A nanobody against ribonuclease P protein component 2

A phenylalanine on one of the target's helices offers its aromatic ring at a site that also holds leucine, isoleucine and lysine side chains. The target is ribonuclease P protein component 2 from the DPANN group of archaea, and the binder is a nanobody, numbered sequentially along its chain rather than by an antibody scheme. Every structure and binding outcome here comes from computation, not experiment.

Target sequence: MKRLLPSLKEKKRYLAFEIVSDDKFNKSDIANVINKEALKFMGTLDYGKAGVRIINANKNKGIIRVNNKFVNHLKTSLILITNIKNKNVIFKTVKVSGILNKLKEAK

Starting nanobody: EVQLVESGGGLVQAGGSLRLSCAASGSDFSLNVMAWYRQAPGKQRELVASILPGGTTTYVDSVKGRFTISRDNAENTLYLQMNSLKPEDTAVYYCWDIDIYRDQRLYWGQGTQVTVSS

Predicted complex (target, then binder):
């Protein structure tokens, strides 16, 4: 059985984000609002294809892995989040990269 | 300053059609995600349709096959063709401009009322 070449596989991208807010939020609450809004914006089929996975979230910053075809859908979804636990938030995309290590240096 | 002006709403009988327009100014229209959202009395605002800069569209299931979103980047205008209208489509329709590149902000207009009589 022949393995697929890397150029034939769905490529992953890593999105570094930050949350602008006076409050701090735990990883579970951050992941829940991200996944909820991504599902609402993309719909079930596209959300399944997007493969959204929160890699980490700490100090109102984090990294999300996503299929490269859905980076802009994910950016849109983050902008659409207005609150976490009834506290106002603004999500900002800081950087997108194909290499996770480049994002770990972002603060 | 981003300004969005919706038009084309009105009163229409069930089964009828309307075309909504949204004139945008002050934005990088061609680079932004554009969307129509609606809000019926007592309900949460919901996505109706979106169109990404590359032309990819998304529709809520209840409007698929009846509504068509489109954009004219030369005239900075977003459209929503609404066919086979139903009373449950009654809502205020909002044009949303979602800047995913520069400002990373959401802008919306004042809305246009669509009322579908049975």
């Amino acid at each position: 059985m022949k393995r697929l070449l890397p150029s034939l596989k769905e490529k992953k991208r890593y999105l570094a984000f930050e949350i602008v807010s006076d409050d701090k939020f735990n990883k579970s609450d951050i992941a829940n609002v991200i996944n909820k809004e991504a599902l609402k914006f993309m719909g079930t089929l596209d959300y399944g294809k997007a493969g959204v996975r929160i890699i980490n979230a700490n100090k109102n910053k984090g990294i999300i892995r996503v299929n490269n075809k859905f980076v802009n859908h994910l950016k849109t979804s983050l902008i659409l989040i207005t609150n976490i636990k009834n506290k106002n938030v603004i999500f900002k995309t800081v950087k997108v990269s194909g290499i996770l290590n480049k994002l770990k240096e972002a603060k | 300053e981003v300004q969005l002006v919706e038009s084309g709403g009105g009163l229409v009988q069930a089964g009828g059609s309307l075309r909504l327009s949204c004139a945008a100014s002050g934005s990088d229209f061609s680079l932004n995600v554009m969307a129509w959202y609606r809000q019926a009395p007592g309900k949460q605002r919901e996505l109706v349709a979106s169109i990404l800069p590359g032309g990819t569209t998304t529709y809520v299931d209840s409007v698929k096959g009846r509504f068509t979103i489109s954009r004219d980047n030369a005239e900075n205008t977003l459209y929503l063709q609404m066919n086979s209208l139903k009373p449950e489509d009654t809502a205020v329709y909002y044009c949303w401009d979602i800047d995913i590149y520069r400002d990373q902000r959401l802008y919306w207009g004042q809305g246009t009322q669509v009322t579908v009589s049975s």

In the starting model, the binder's framework Leu47 and CDR2 Ser50 rest against the target's Phe41, and CDR2 Leu52 meets the target's His73. CDR3 covers the target's helical stretch from Asn72 to Leu80 and reaches Lys92 and Thr93 on a strand. Each variant adds one mutation to the running best, which at first is the starting nanobody.

Y101L replaces a CDR3 tyrosine that only grazes the target's Asn72. When introduced into this binder, Y101L is predicted to impair binding severely. The variant has no reliable pose, and the tyrosine's faint contact does not explain so large a loss. The mutation is dropped.

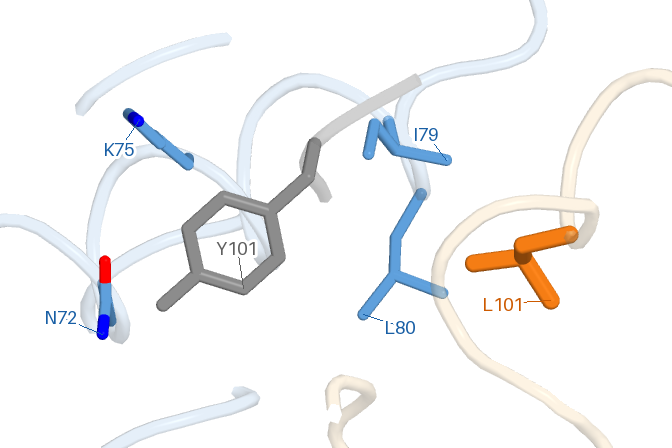
Y101L overlaid on the earlier pose near target Asn72, Lys75, Ile79 and Leu80, with the old side chain gray, the new one orange and target residues blue. Here and below, any dashes link polar atoms that lie close in one sampled model; the description keeps to bonds found in a majority of the models.

S50Y puts a large aromatic ring in CDR2, where the small serine lies against the target's Phe41. Predicted affinity after S50Y stands far below that of the running best. The complex cannot be modelled with confidence. Two aromatic rings can stack well, but there is probably too little room here for a second one, and Ser50 stays.

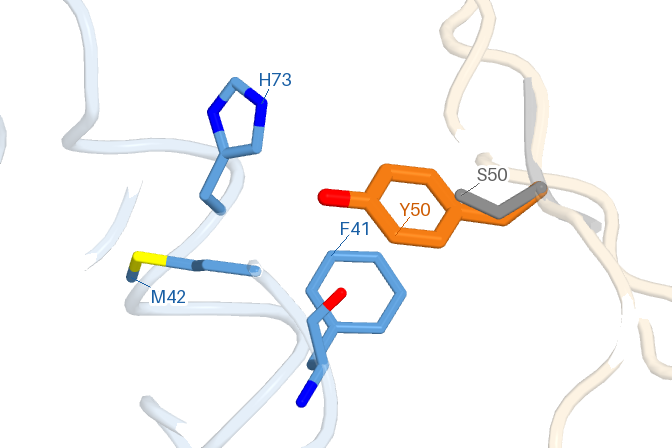
S50Y overlaid on the earlier pose, with target Phe41, Met42 and His73.

W96A cuts back a tryptophan at the base of CDR3 that packs against the target's Leu80. Bearing the W96A substitution, the binder is predicted to bind more strongly. Ala96 makes no lasting contact with the target, so the gain does not come from a new interaction of its own. Removing the bulky ring may let the rest of the loop settle more comfortably. The W96A design becomes the running best.

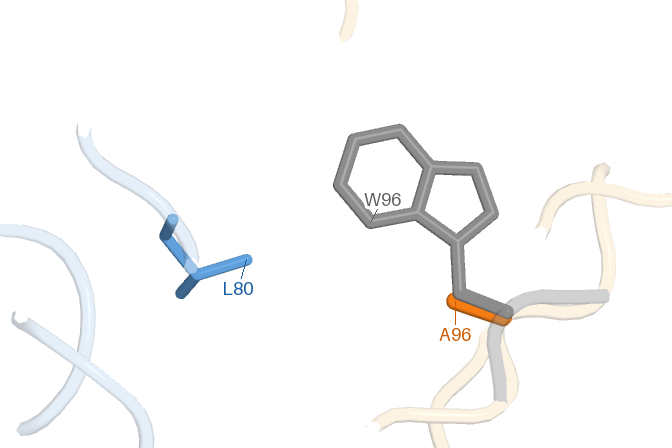
W96A beside target Leu80.

I98N swaps a CDR3 isoleucine, seated on the target's Thr76 and Ile79, for a polar residue of similar size. Set against the running best, I98N loses by a wide margin in computed binding. No dependable pose emerges. An amide here would probably give up its water without finding good hydrogen-bond partners, and would pack less well on Ile79. Ile98 is retained.

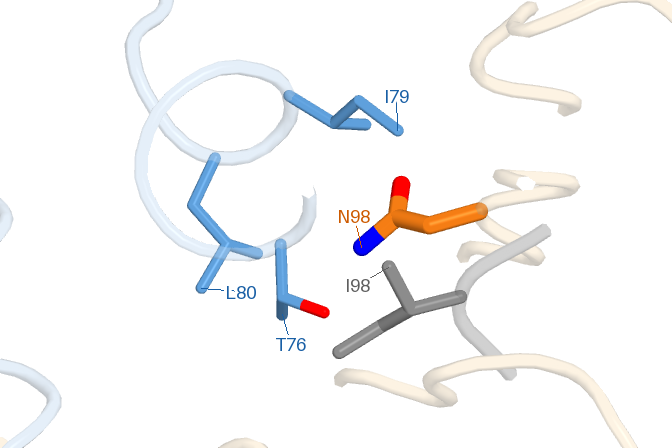
I98N with target Thr76, Ile79 and Leu80.

V33Q lengthens a CDR1 valine that brushes the target's Phe41 and Thr76. In silico, the V33Q variant's affinity declines steeply relative to the running best. Its placement on the target is uncertain. A light contact need not mean spare room, and the longer, polar glutamine may crowd a space that the compact valine fits. The mutation is discarded.

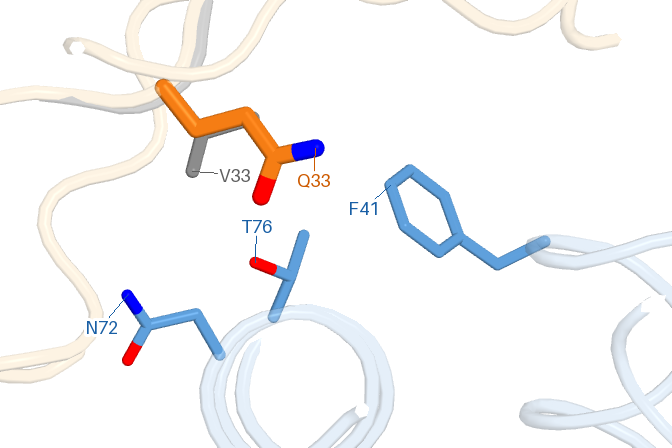
V33Q overlaid on the earlier pose, with target Phe41, Asn72 and Thr76.

Y101F removes the hydroxyl from the binder's Tyr101, a residue that in the running best now hydrogen-bonds to the target's Asn72. Introduced into this binder, Y101F has no appreciable effect on predicted binding. The phenylalanine only skims Asn72 and Lys75. The lost hydrogen bond appears to be worth little, perhaps because water can serve the asparagine equally well. The running best is unchanged.

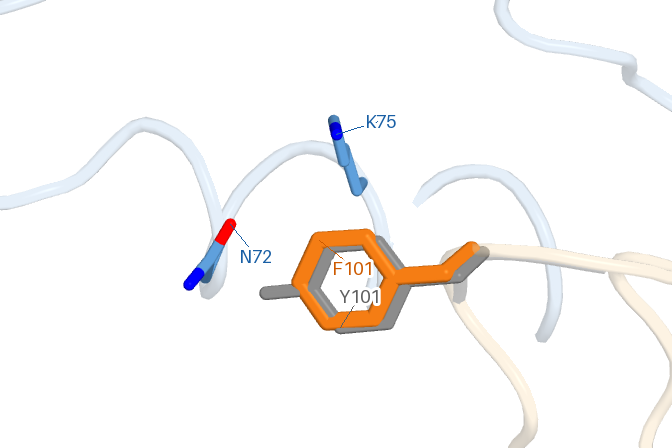
Y101F with target Asn72 and Lys75.

R105G strips the side chain from a CDR3 arginine in light contact with the target's Ile79 and Lys92. Modelled affinity after R105G stands far below that of the running best. No trustworthy pose is found. Removing a positive charge near a lysine might seem helpful, but glycine also makes the backbone more flexible, which could unsettle the neighboring residues that hydrogen-bond to the target's strand. Arg105 stays.

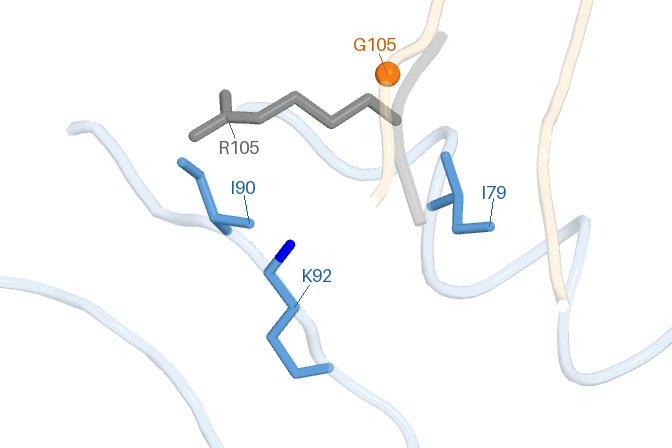
R105G overlaid on the earlier pose, with target Ile79, Ile90 and Lys92.

Y101L comes up again, now alongside Ala96, and replaces the tyrosine that hydrogen-bonds to the target's Asn72. Bearing this substitution, the binder is expected to bind with about the same strength, so it is not adopted. Leu101 just reaches the target's Lys75. The same mutation was very costly with Trp96 present, which suggests that the W96A design is more tolerant here, although the contacts do not show why.

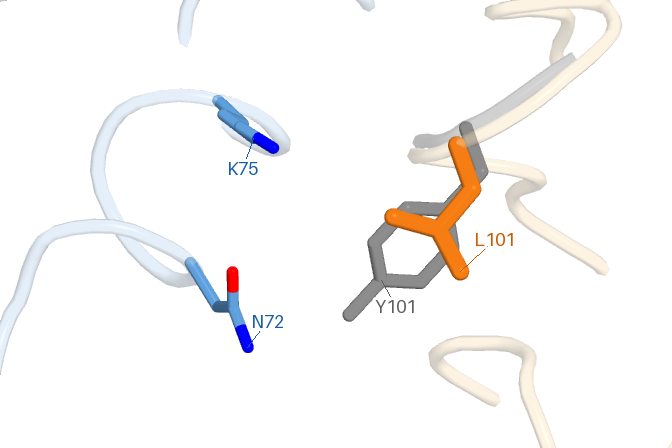
Y101L with target Asn72 and Lys75.

L52I moves the branch point of a CDR2 leucine that leans on the target's His73. In the computed comparison of L52I with the running best, the advantage goes to the running best. Ile52 keeps His73 and adds Phe41, so touching more of the target is not enough. Branching next to the backbone may suit this loop position less well. Leu52 is kept.

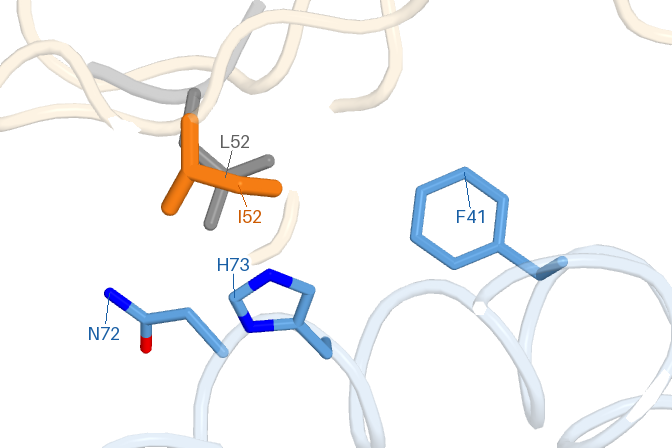
L52I with target Phe41, Asn72 and His73.

S50I places a branched hydrocarbon where the binder's serine meets the target's Phe41. In silico, the S50I variant's affinity falls far short of the running best. The model gives no convincing arrangement of the two proteins. Isoleucine would normally suit an aromatic neighbor, so size is the likelier problem, as with tyrosine. The variant is set aside.

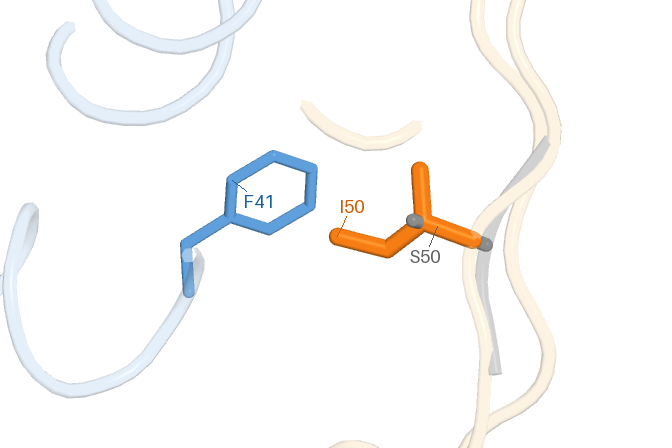
S50I overlaid on the earlier pose, with target Phe41.

S50N gives the same CDR2 position, against the target's Phe41, a modestly larger side chain that is still polar. When introduced into this binder, S50N greatly impairs predicted binding. Asn50 still lies on Phe41, so the contacts alone do not explain the loss. Aromatic, aliphatic and polar replacements have all fared badly, and all are larger than serine, which points to a tight space. Ser50 remains.

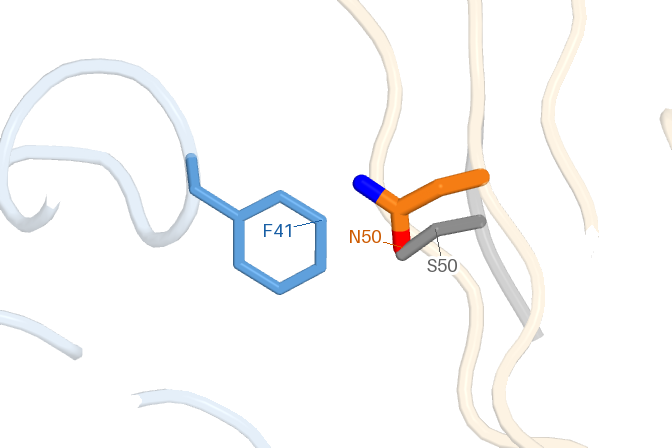
S50N beside target Phe41.

L106Y exchanges a CDR3 leucine that rests on the target's Leu80 for tyrosine. Expected affinity after L106Y stands far below that of the running best. The variant cannot be placed reliably. A long, rigid ring may not fit against the helix where leucine does, and the mutation is not carried forward.

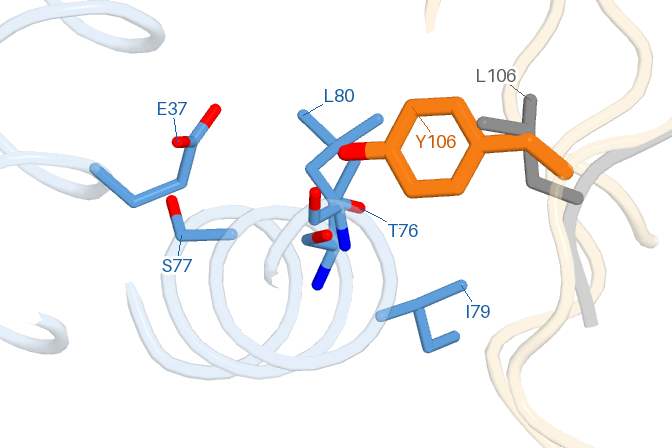
L106Y overlaid on the earlier pose, with target Glu37, Thr76, Ser77, Ile79 and Leu80.

I100E brings a negative charge to a CDR3 isoleucine position nestled among the target's Asn72, Lys75, Thr76 and Ile79. Bearing I100E, the binder is predicted to bind much less strongly. No secure pose results. Although Lys75 is close, the isoleucine probably serves as a hydrophobic anchor, and a nearby lysine seems unable to repay the cost of burying a carboxylate. Ile100 is retained.

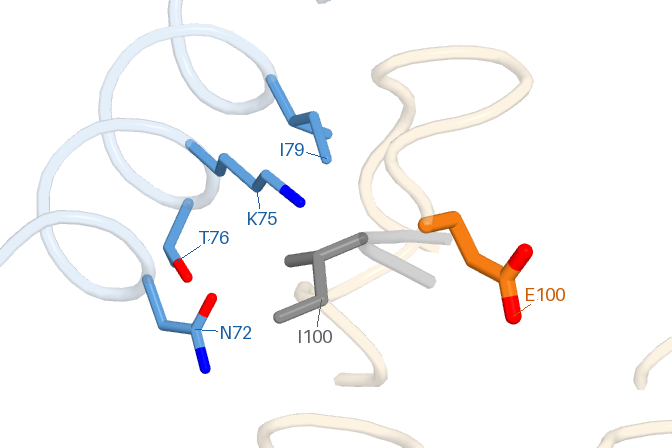
I100E overlaid on the earlier pose, with target Asn72, Lys75, Thr76 and Ile79.

L106F tries an aromatic ring with no hydroxyl in place of the binder's leucine on target Leu80. Between L106F and the running best, modelled binding heavily favors the running best. This pose too is doubtful. Since phenylalanine fares like tyrosine, the likely trouble is the bulk or shape of the ring rather than the hydroxyl. Leu106 stays.

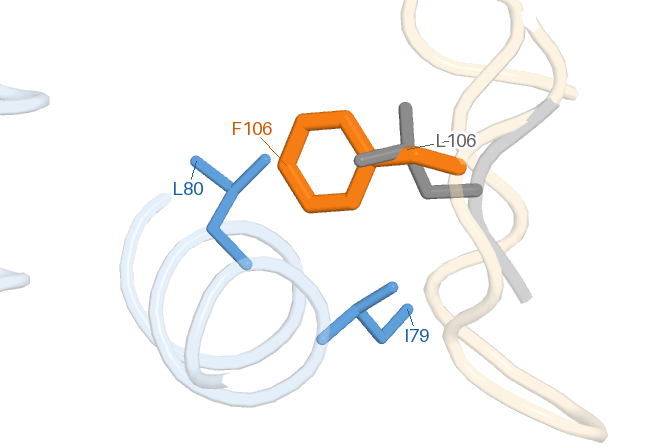
L106F overlaid on the earlier pose, with target Ile79 and Leu80.

Y101E puts a carboxylate in place of the CDR3 tyrosine that hydrogen-bonds to the target's Asn72. In silico, the Y101E variant's affinity improves over the running best. Glu101 forms a salt bridge with the target's Lys75, which phenylalanine and leucine only brushed. Unlike position 100, this position probably sits at the rim, where a charge can pair with the lysine while staying partly in water. The design with W96A and Y101E becomes the running best.

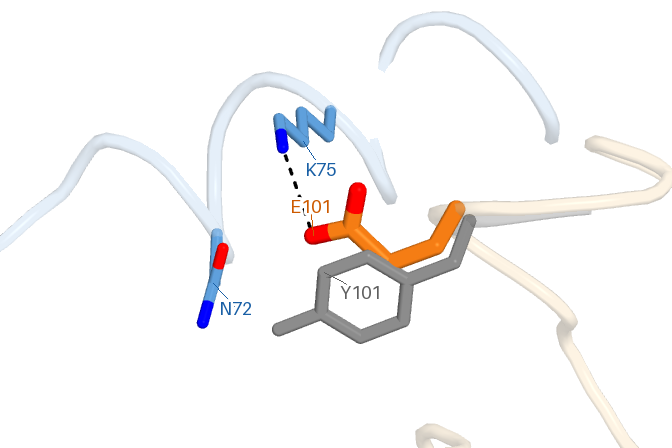
Y101E with target Asn72 and Lys75.

R105W replaces the CDR3 arginine, whose positive charge lies close to that of the target's Lys92, with tryptophan. Introduced into this binder, R105W is predicted to impair binding sharply. Trp105 packs against the target's Ile90 and the like-charge pairing is gone, so the contacts do not account for the result. Taken with the glycine variant, it suggests that arginine helps support the loop's shape. Arg105 is kept.

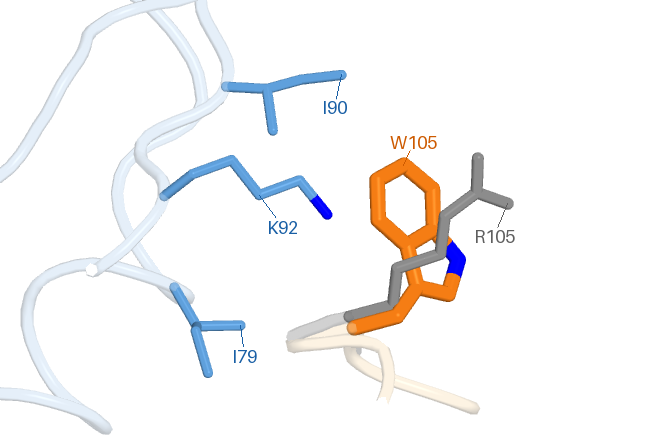
R105W with target Ile79, Ile90 and Lys92.

Q104Y alters a CDR3 glutamine that lies against the target's Ile79, Lys92 and Thr93 and hydrogen-bonds to the Thr93 backbone. Computed affinity after Q104Y stands far below that of the running best. The variant lacks a well-defined pose. Tyrosine probably cannot reproduce the amide's bond to the strand, and its ring may crowd the space beside the helix. Gln104 remains.

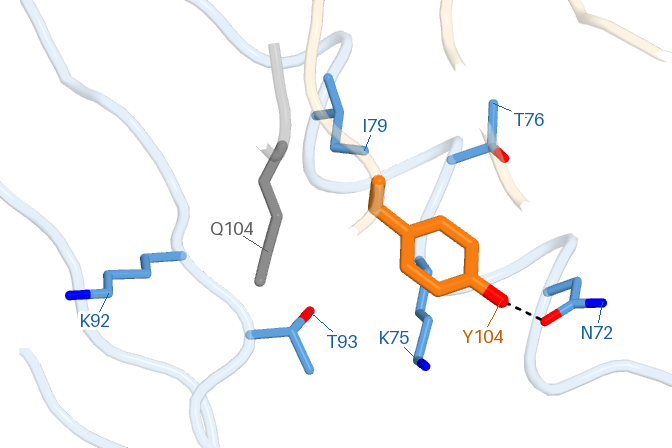
Q104Y with target Asn72, Lys75, Thr76, Ile79, Lys92 and Thr93.

L52F enlarges the CDR2 leucine, which now contacts both Asn72 and His73 of the target. Bearing L52F, the binder is predicted to bind with essentially unchanged strength. Phe52 keeps those contacts and also reaches Phe41. As with isoleucine, reaching Phe41 brings no net gain, but this position seems to accept a larger residue that does not branch next to the backbone. The mutation is not adopted.

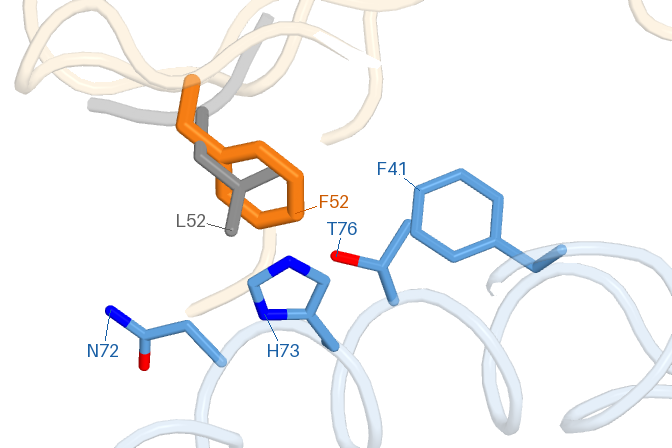
L52F with target Phe41, Asn72, His73 and Thr76.

The best design overall carries W96A and Y101E. It is predicted to bind better than the starting nanobody, and its interface is modelled with confidence.

Final nanobody: EVQLVESGGGLVQAGGSLRLSCAASGSDFSLNVMAWYRQAPGKQRELVASILPGGTTTYVDSVKGRFTISRDNAENTLYLQMNSLKPEDTAVYYCADIDIERDQRLYWGQGTQVTVSS

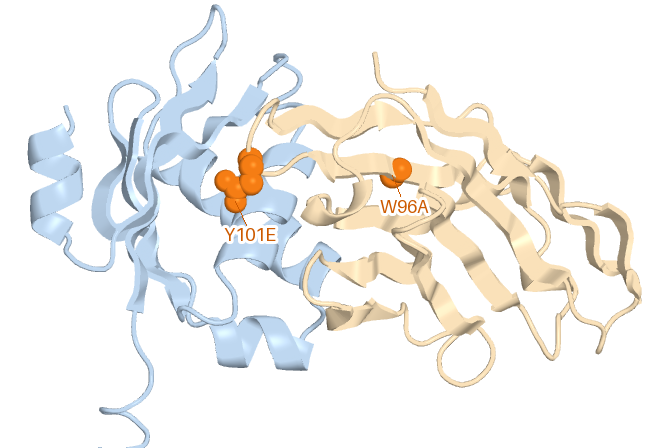
The whole final complex, with the target pale blue, the binder pale orange and the side chains that differ from the start as orange spheres.

For this target, the predictions favor a hydrophobic center with well-placed polar groups around it. The binder's Ile98 and Ile100 cover the target's Thr76 and Ile79, and both positions appear to need nonpolar side chains. Gln104 and the backbone of Asp103 hydrogen-bond to the target's strand at Thr93 and Lys92, respectively. An acidic residue at binder position 101 pairs with the target's Lys75, whereas the same charge at position 100 is strongly disfavored.

Around the target's Phe41, the predictions favor keeping the binder's Ser50 small and Val33 compact, with Leu47, which was not varied, also lying on the ring. Against the target's His73, binder position 52 takes leucine or phenylalanine in preference to isoleucine. Near the target's Leu80, aromatic bulk is best avoided: alanine is preferred to tryptophan at binder position 96, and leucine to either ring tried at 106, although neither Ala96 nor Leu106 is among the final contacts. The binder's Arg105 is favored over glycine and tryptophan despite its like-charged neighbor, the target's Lys92.